# Mutating a minibinder against a clostridial bis(5'-nucleosyl)-tetraphosphatase

The target was bis(5'-nucleosyl)-tetraphosphatase (symmetrical) from Clostridia.

Target sequence: MGVEHYAHSLRVELAARDLAVRYGADVERAALAGLLHDYARDLPEEQLKEMAIANNLISHPVDFLLPVLLHAPVGAYLVSRDLGILDQEILDAIARHTIGNPTMSVMEKVIFLADMIEPGRSFPGADDLRRTAEQDLDKAMLAAFDSALSYVISRGSLIHPVTVEARNNLLQQIGGR

Starting binder: MNYEGMTRYEIMLEVLPRPQREERERPSSGESPIERQRRFARRLLREIAEVFAALDDDDDDDYFF

Here is the predicted structure of the unmutated complex.
């Protein structure tokens, strides 16, 4: 299964590069962030929790109930520690790629979106999301949040409050022009 | 290296280069620092994938991630 996660990372690297060209993010930095976004994906949930606690990466009590989501902030921590990457824009894009953040840079949006639209994704609506991503970054981000939240609801899973806040802030940003 | 009894994280620590491993990489002519970081990162992720493929008796755990 590490091989499939590696293949996914390569596809996200390419998707992030394409989005960075389109929306004016630094292409090489986006490629690096996309390549590394799932660095901690294969860690067991107990290790994710232990590392997140030890390094003050817990942002909400839900993280203890959905520890798989911690691979994003733990991944950013480990990328910095293990690879010496100190670029905060790259680290923030990795840390926030699963749940988003109330305020997101273009780089963070590029990585979040690339993870959802890379060619290996086949969820219902993936092609519609790809088409929106070709036209408007923020409309694609709103559609991505809606798709992620709908999926979580359809599974009967807990909703992370940061994703709701991120989605609502983006909606206000778009509608409050 | 014997990975028996180790968690995936512990295995990653054993296969990951030390923080100074970039010093052992010869820069390619014309390569920028970030291109070098990306080339190094790609090689590292491939090595991690190869290790986990060799240990891949726990496919069911990866099904949900």
């Amino acid at each position: 299964m590490g091989v499939e996660h590696y293949a996914h990372s390569l596809r996200v690297e390419l998707a992030a590069r394409d989005l960075a060209v389109r929306y004016g993010a630094d292409v090489e930095r986006a490629a690096l962030a996309g390549l590394l976004h799932d660095y901690a994906r294969d860690l067991p949930e107990e290790q994710l929790k232990e590392m997140a606690i030890a390094n003050n990466l817990i942002s909400h009590p839900v993280d203890f109930l959905l520890p798989v989501l911690l691979h994003a902030p733990v991944g950013a921590y480990l990328v910095s520690r293990d690879l010496g990457i100190l670029d905060q824009e790259i680290l923030d894009a990795i840390a926030r790629h699963t749940i988003g953040n109330p305020t997101m840079s273009v780089m963070e949006k590029v990585i979040f979106l690339a993870d959802m639209i890379e060619p290996g994704r086949s969820f219902p609506g993936a092609d519609d999301l790809r088409r929106t991503a070709e036209q408007d970054l923020d409309k694609a981000m709103l559609a991505a949040f809606d798709s992620a939240l709908s999926y979580v609801i359809s599974r009967g899973s807990l909703i992370h409050p940061v994703t709701v806040e991120a989605r609502n802030n983006l909606l206000q940003q778009i509608g409050g022009r | 290296m014997n990975y028996e009894g180790m968690t995936r994280y512990e295995i990653m620590l054993e296969v990951l280069p030390r923080p100074q491993r970039e010093e052992r990489e010869r820069p390619s002519s014309g390569e920028s620092p970030i291109e070098r970081q990306r080339r190094f990162a790609r090689r590292l992720l491939r090595e991690i994938a190869e290790v986990f493929a060799a240990l891949d008796d726990d496919d069911d755990d990866d099904y949900f991630f």

All structures and binding effects here were predicted from computer models, and none was measured.

## 1. R18T, R42Y and A49L

Together, R18T, R42Y and A49L were predicted to weaken binding. In the starting binder, Arg18 had grazed target Asp82, Arg42 had lain against target Leu10 and formed a salt bridge with Glu13, and Ala49 had touched target Tyr6. Tyrosine cannot supply that salt bridge, but the mutant could not be placed reliably, and no single mutation could be blamed.

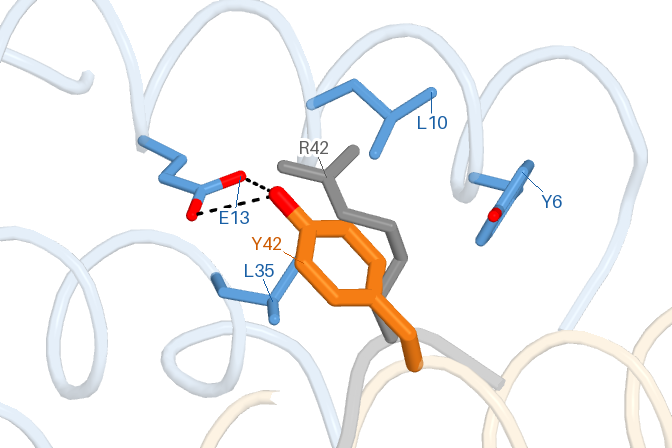
R42Y beside target Tyr6, Leu10, Glu13 and Leu35, with the old side chain gray, the new one orange and target residues blue. In every panel, a dashed line is a polar contact in that particular model; the text follows the consensus of the predictions, so the two can differ.

## 2. I34A, D59F and F65Q

Relative to the starting design, the I34A, D59F and F65Q mutant did essentially nothing to predicted binding. Shortening Ile34 in helix 2 gave up target Arg29 and Leu32, leaving a glancing contact with Glu28. In the binder's tail, Phe59 reached target Met1 and Asp42, while Gln65 met target Phe123 and Tyr151 and hydrogen-bonded to Ser147. Gains and losses may have cancelled.

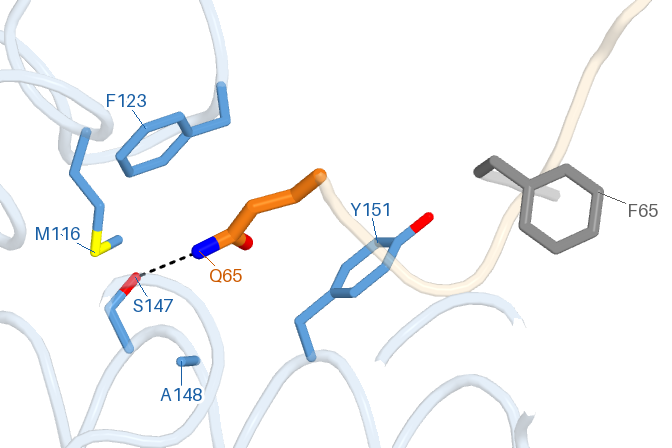
F65Q near target Phe123, Ser147 and Tyr151, with the old binder laid onto the new pose.

## 3. A49I

A49I brought a loss in predicted affinity. Ala49, in helix 2, had sat against target Tyr6, and with isoleucine there the binder found no dependable placement. A bulky, β-branched side chain probably did not fit so close to the ring.

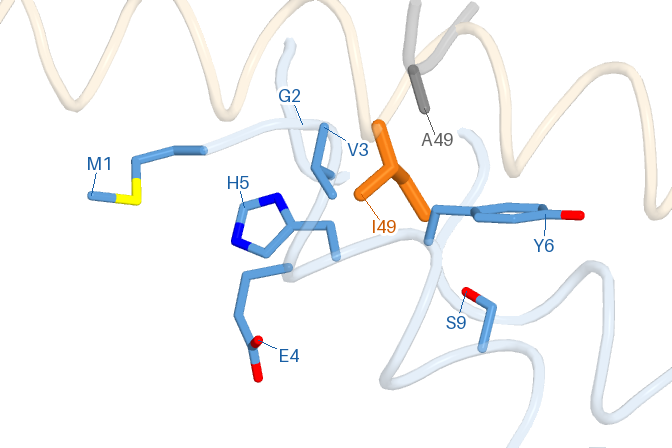
A49I near target Val3 and Tyr6, with the mutant laid onto the earlier design's pose.

## 4. P19E

The predicted outcome for P19E was a large gain, making it the best design so far. Pro19, in helix 1, had only brushed target Arg81 and Asp82, and Glu19 made no lasting contact. Binder Tyr9 gained a hydrogen bond to target Asp82, and Gln20 one to its backbone, although helix 1 lost contacts with target Tyr39, Leu43 and Gln47. Proline cannot donate a backbone hydrogen bond, so replacing it may have let the helix settle differently.

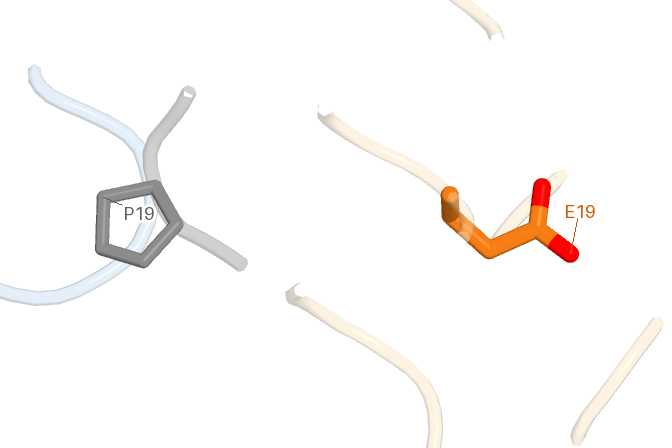
P19E, with the old binder laid onto the new pose and no target residue close enough to draw.

## 5. A49L

A49L, made on the P19E design, gave a severely impaired binder in the prediction. Leucine kept alanine's contact with target Tyr6 and added Val3, but binder Arg46 lost its hold on Tyr6. As with isoleucine, the likely trouble was bulk that kept helix 2 from lying close.

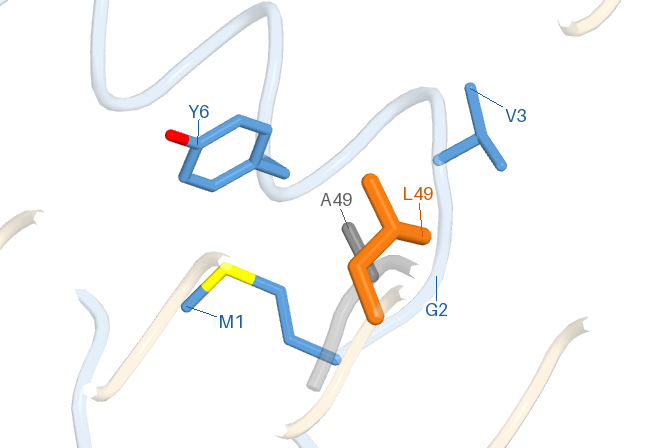
A49L beside target Met1, Gly2, Val3 and Tyr6.

## 6. R8Y and L45Y

Under R8Y and L45Y, predicted binding was about the same. Tyr8 stayed against target His5 and Asp42, trading arginine's salt bridge to Asp42 for a hydrogen bond from its own backbone. Tyr45 kept leucine's contacts with target Tyr6 and Leu35 and added Ser9, Leu36 and Tyr39, while binder Ala41 left Leu36. This largely hydrophobic patch apparently had room for a ring, but the pair was not kept.

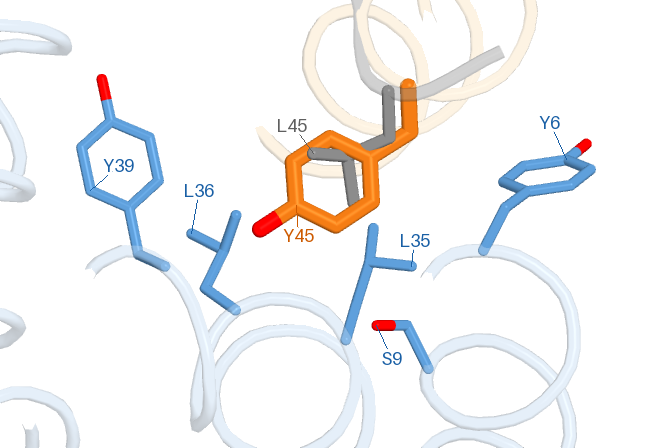
L45Y among target Tyr6, Ser9, Leu35, Leu36 and Tyr39.

## 7. R38H

R38H left predicted binding essentially as it was. Arg38, in helix 2, had formed salt bridges with target Glu13 and Glu28 and lain along Ala31 and Leu32, but also sat near the positive Arg17. Histidine kept Leu32 and hydrogen-bonded to Glu13. Relief from repulsion may have offset the lost salt bridges.

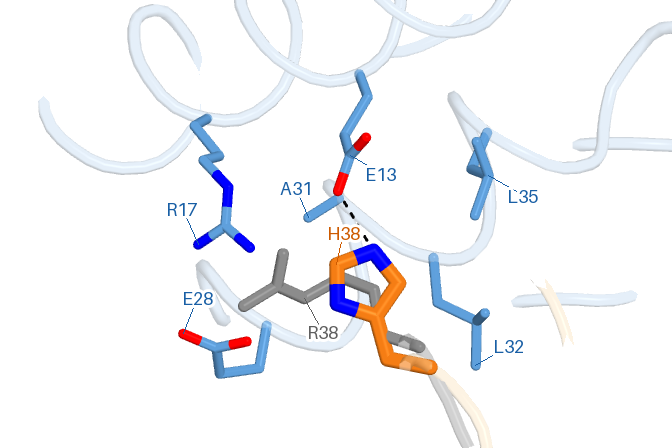
R38H near target Glu13, Arg17, Glu28 and Leu32.

## 8. R8K, Y9R and Y63F

The R8K, Y9R and Y63F mutant reduced predicted binding relative to the best design so far. Lys8 lost arginine's contacts, including the salt bridge to target Asp42. Tyr9 had rested on target Tyr39, Leu43 and Leu78 and hydrogen-bonded to Arg81 and Asp82, whereas Arg9 held only Gln47. Phe63 newly reached target Arg121, Phe123 and Tyr151, but the binder moved and Gln20 lost its bond to the target backbone. A loosened helix 1 was a plausible cause.

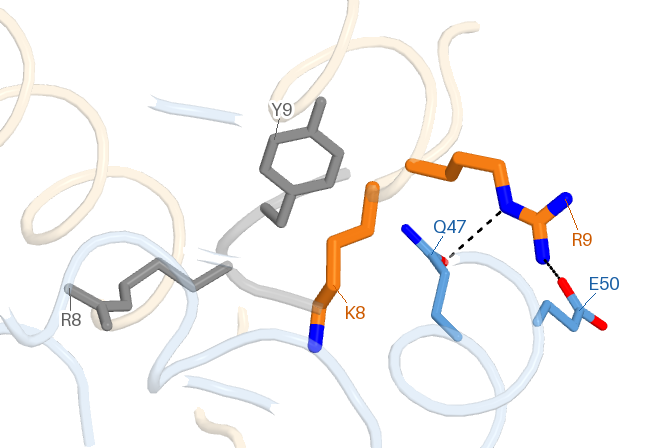
Y9R and R8K near target Gln47 and Glu50, with the old binder laid onto the new pose.

## 9. F64L

F64L produced no real change in predicted affinity. Phe64, in the tail, had skimmed target Arg41, and leucine made similarly light contact with Arg41, Thr98 and Tyr151. Neither hydrophobic side chain seemed to contribute much.

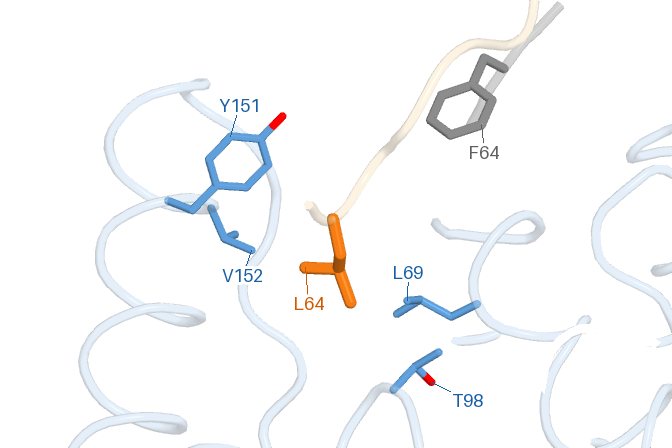
F64L near target Leu69, Thr98, Tyr151 and Val152, with the old binder laid onto the new pose.

## 10. L44I and D61A

For L44I with D61A, the predicted outcome was a loss. Leu44 had grazed target Leu83, and isoleucine grazed both Leu83 and Tyr39. Ala61 brushed target Arg41, where aspartate had made no regular contact. Binder Tyr9 lost its hydrogen bond to target Asp82, and isoleucine suits a helix less well than leucine, but these small changes offered no clear explanation.

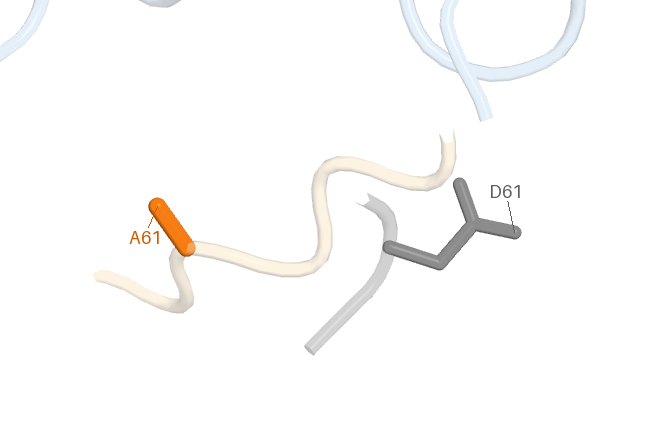
D61A, with the old binder laid onto the new pose and no target residue close enough to draw.

## 11. L16V and F65Q

L16V and F65Q gave an improved binder in the prediction, and both joined P19E in the best design so far. Val16 touched target Asp82 as leucine had. Unlike the unengaged Phe65, Gln65 lay against target Phe123 and Tyr151 and hydrogen-bonded to Ser147. Binder Phe40 and Leu44 also settled onto target Leu83, and Leu44 onto Tyr39, though Tyr9 lost its bond to Asp82. Better hydrophobic packing may have helped, but neither mutation was tested alone, and the same Gln65 contacts had come with no net gain in mutant 2.

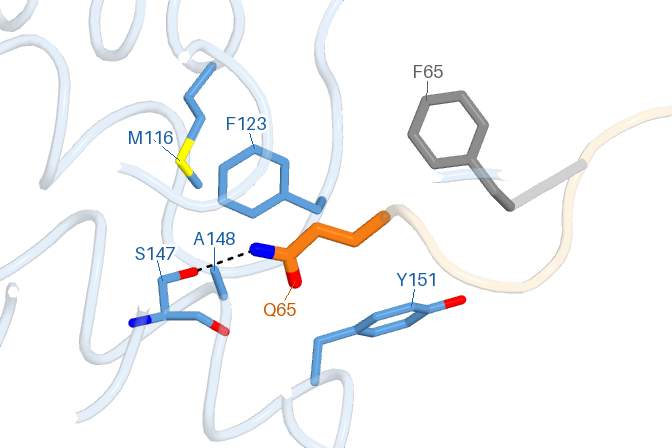
F65Q near target Phe123, Ser147 and Tyr151, with the old binder laid onto the new pose.

## 12. R38I, F64W and Q65Y

Under R38I, F64W and Q65Y, predicted binding was far worse. Ile38 touched target Glu28 and Leu32 but could form no salt bridges. Position 64 left a patch around target Val68 and Leu69, and its tryptophan took over the site at Phe123, Ser147 and Tyr151 that Gln65 had held. Tyr65 went to target Leu69, Ile99, Val152 and Thr163. The whole binder shifted, with Tyr9 losing target Met51 and Arg81, so the larger tail residues may have pulled the helices out of position.

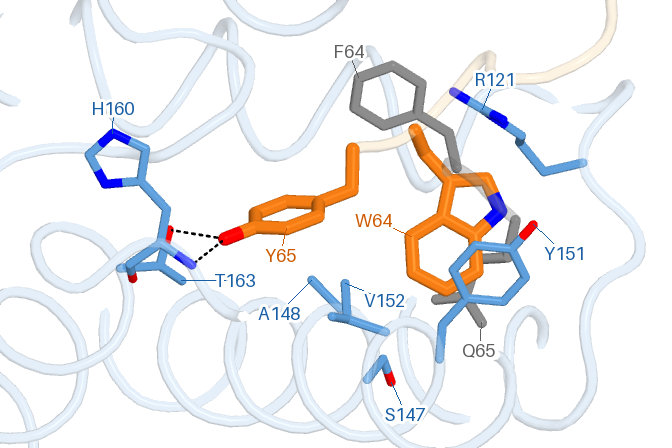
F64W and Q65Y near target Arg121, Ser147, Tyr151, Val152 and Thr163.

## 13. P17A, F52Y and F64S

P17A, F52Y and F64S strengthened predicted binding, and all three were carried forward. Neither proline nor alanine at 17 engaged the target, and Tyr52 met target Asp42 as phenylalanine had. Ser64 gave up phenylalanine's contacts with target Arg41, Val68, Leu69, His71 and Thr98, and binder Tyr63 lost contacts too. The contacts did not explain the gain, though removing another proline may have steadied helix 1.

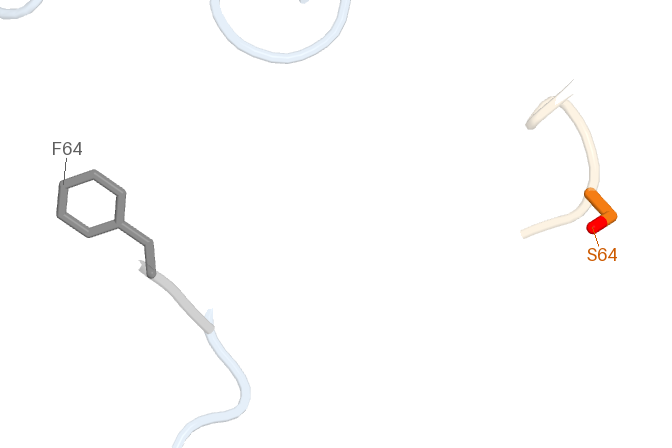
F64S, with the old binder laid onto the new pose and no target residue close enough to draw.

## 14. Y9R, M12Q and S28D

Against the new best design, the Y9R, M12Q and S28D mutant did essentially nothing to predicted binding. Arg9 kept tyrosine's contacts with target Leu43 and Met51 and exchanged the hydrogen bond to Arg81 for a salt bridge with Asp82. Gln12 lost methionine's contact with target Leu43 but stayed on Tyr39, hydrogen-bonding to its backbone. Loop position 28 remained unengaged. New polar bonds may have balanced the lost packing.

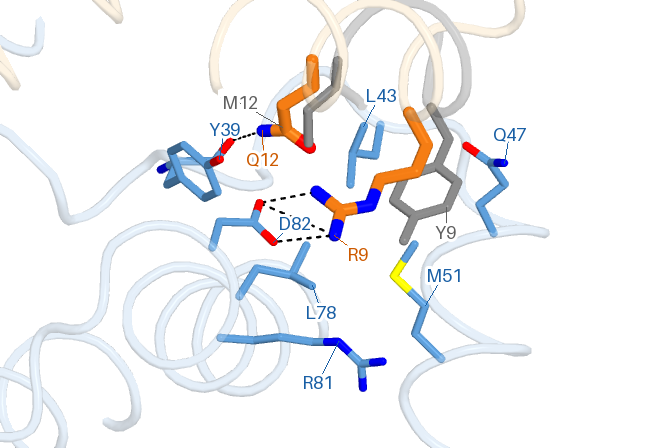
Y9R and M12Q among target Tyr39, Leu43, Met51, Arg81 and Asp82.

## 15. R8A, L13G and R38K

R8A, L13G and R38K brought a loss in predicted affinity. The first two removed light contacts, those of Arg8 with target Asp42, Leu43 and Pro44 and that of Leu13 with target Arg81. Lys38 kept the salt bridge to target Glu28 but lost Glu13, while staying near Arg17. Glycine may also have destabilized helix 1, where Tyr9 lost its bond to target Arg81 and Met12 left Leu43.

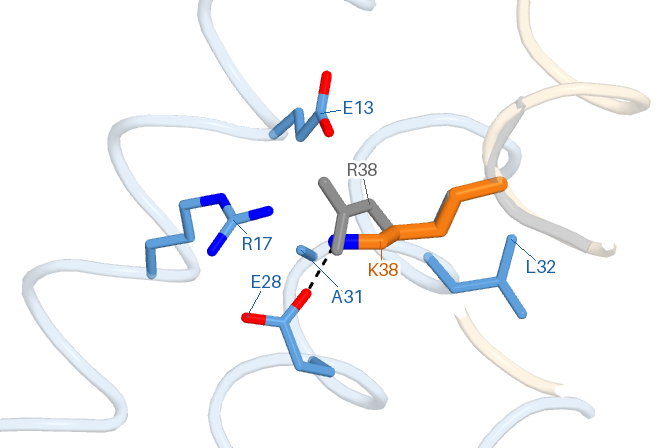
R38K near target Glu13, Arg17, Glu28, Ala31 and Leu32.

## 16. R38V

The predicted outcome for R38V was a wash. Valine kept arginine's contacts with target Ala31 and Leu32, shedding both salt bridges along with the repulsion from Arg17. Like histidine, it suggested that charge here bought little overall, so the large loss in mutant 12 probably owed more to the tail.

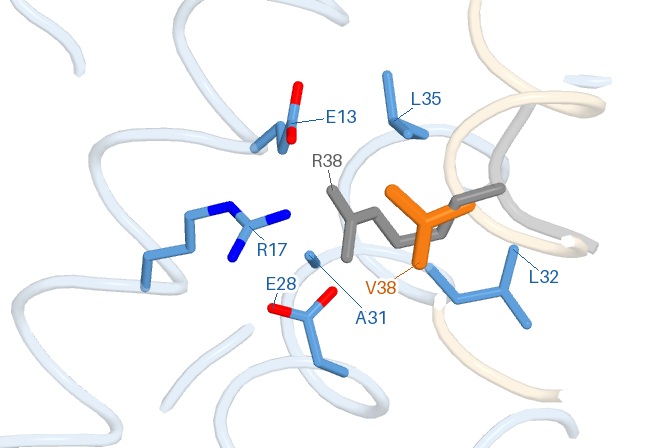
R38V near target Glu13, Arg17, Glu28, Ala31 and Leu32.

## 17. M12Q

M12Q alone gave an impaired binder in the prediction. Met12 had nestled against target Tyr39 and Leu43, which the polar glutamine only skimmed. The site appeared to prefer a hydrophobic side chain. In mutant 14, the accompanying mutations may have compensated, perhaps through the salt bridge from Arg9.

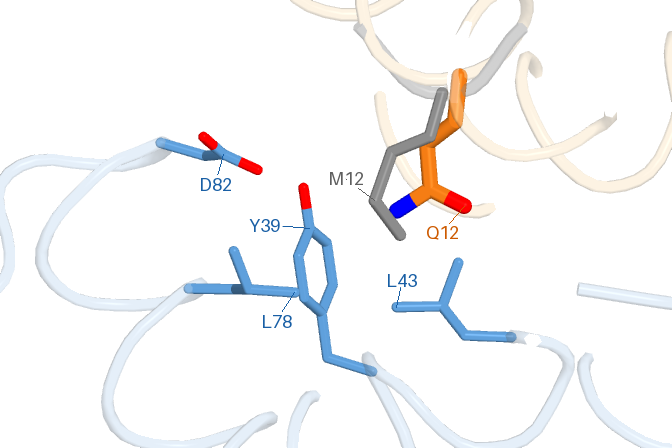
M12Q near target Tyr39, Leu43, Leu78 and Asp82.

## The final design

The best design overall was mutant 13, carrying L16V, P17A, P19E, F52Y, F64S and F65Q. It was predicted to bind far better than the start, with a confidently modelled interface.

Final binder: MNYEGMTRYEIMLEVVAREQREERERPSSGESPIERQRRFARRLLREIAEVYAALDDDDDDDYSQ

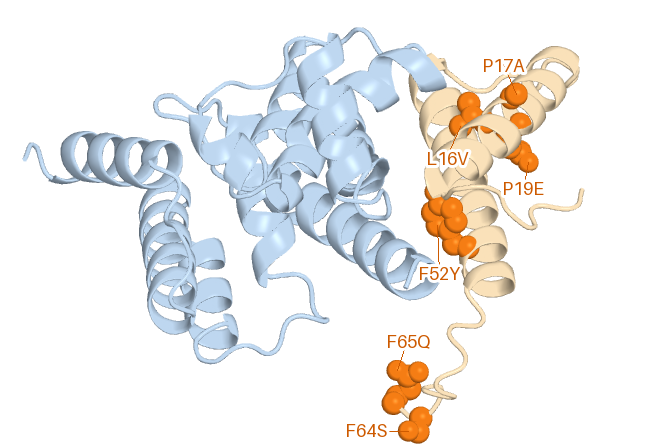
The final complex, with the target pale blue, the binder pale orange and side chains that differ from the start as orange spheres.

## What the target wants

The predictions favored two helices laid over a largely hydrophobic surface. In helix 2, binder Ile34, Phe40, Ala41, Leu44 and Leu45 covered target Leu32, Leu35, Leu36, Tyr39 and Leu83. Position 49 did best as a small alanine against target Tyr6. Arg42 paired with target Glu13, though its value was never isolated, while position 38 accepted arginine, histidine or valine against target Leu32.

In helix 1, the predictions favored hydrophobic Met12 against target Tyr39 and Leu43. Binder Tyr9 combined packing on target Leu43 and Met51 with a hydrogen bond to Arg81, and Gln20 bonded to the backbone of target Asp82. The clearest single gain came from replacing Pro19 with glutamate, which made no steady contact itself.

The models argued against bulk at 49, glutamine alone at 12 and, less certainly, glycine at 13 or larger aromatics at 64 and 65. Tail contacts came and went, and were a poor guide to predicted affinity.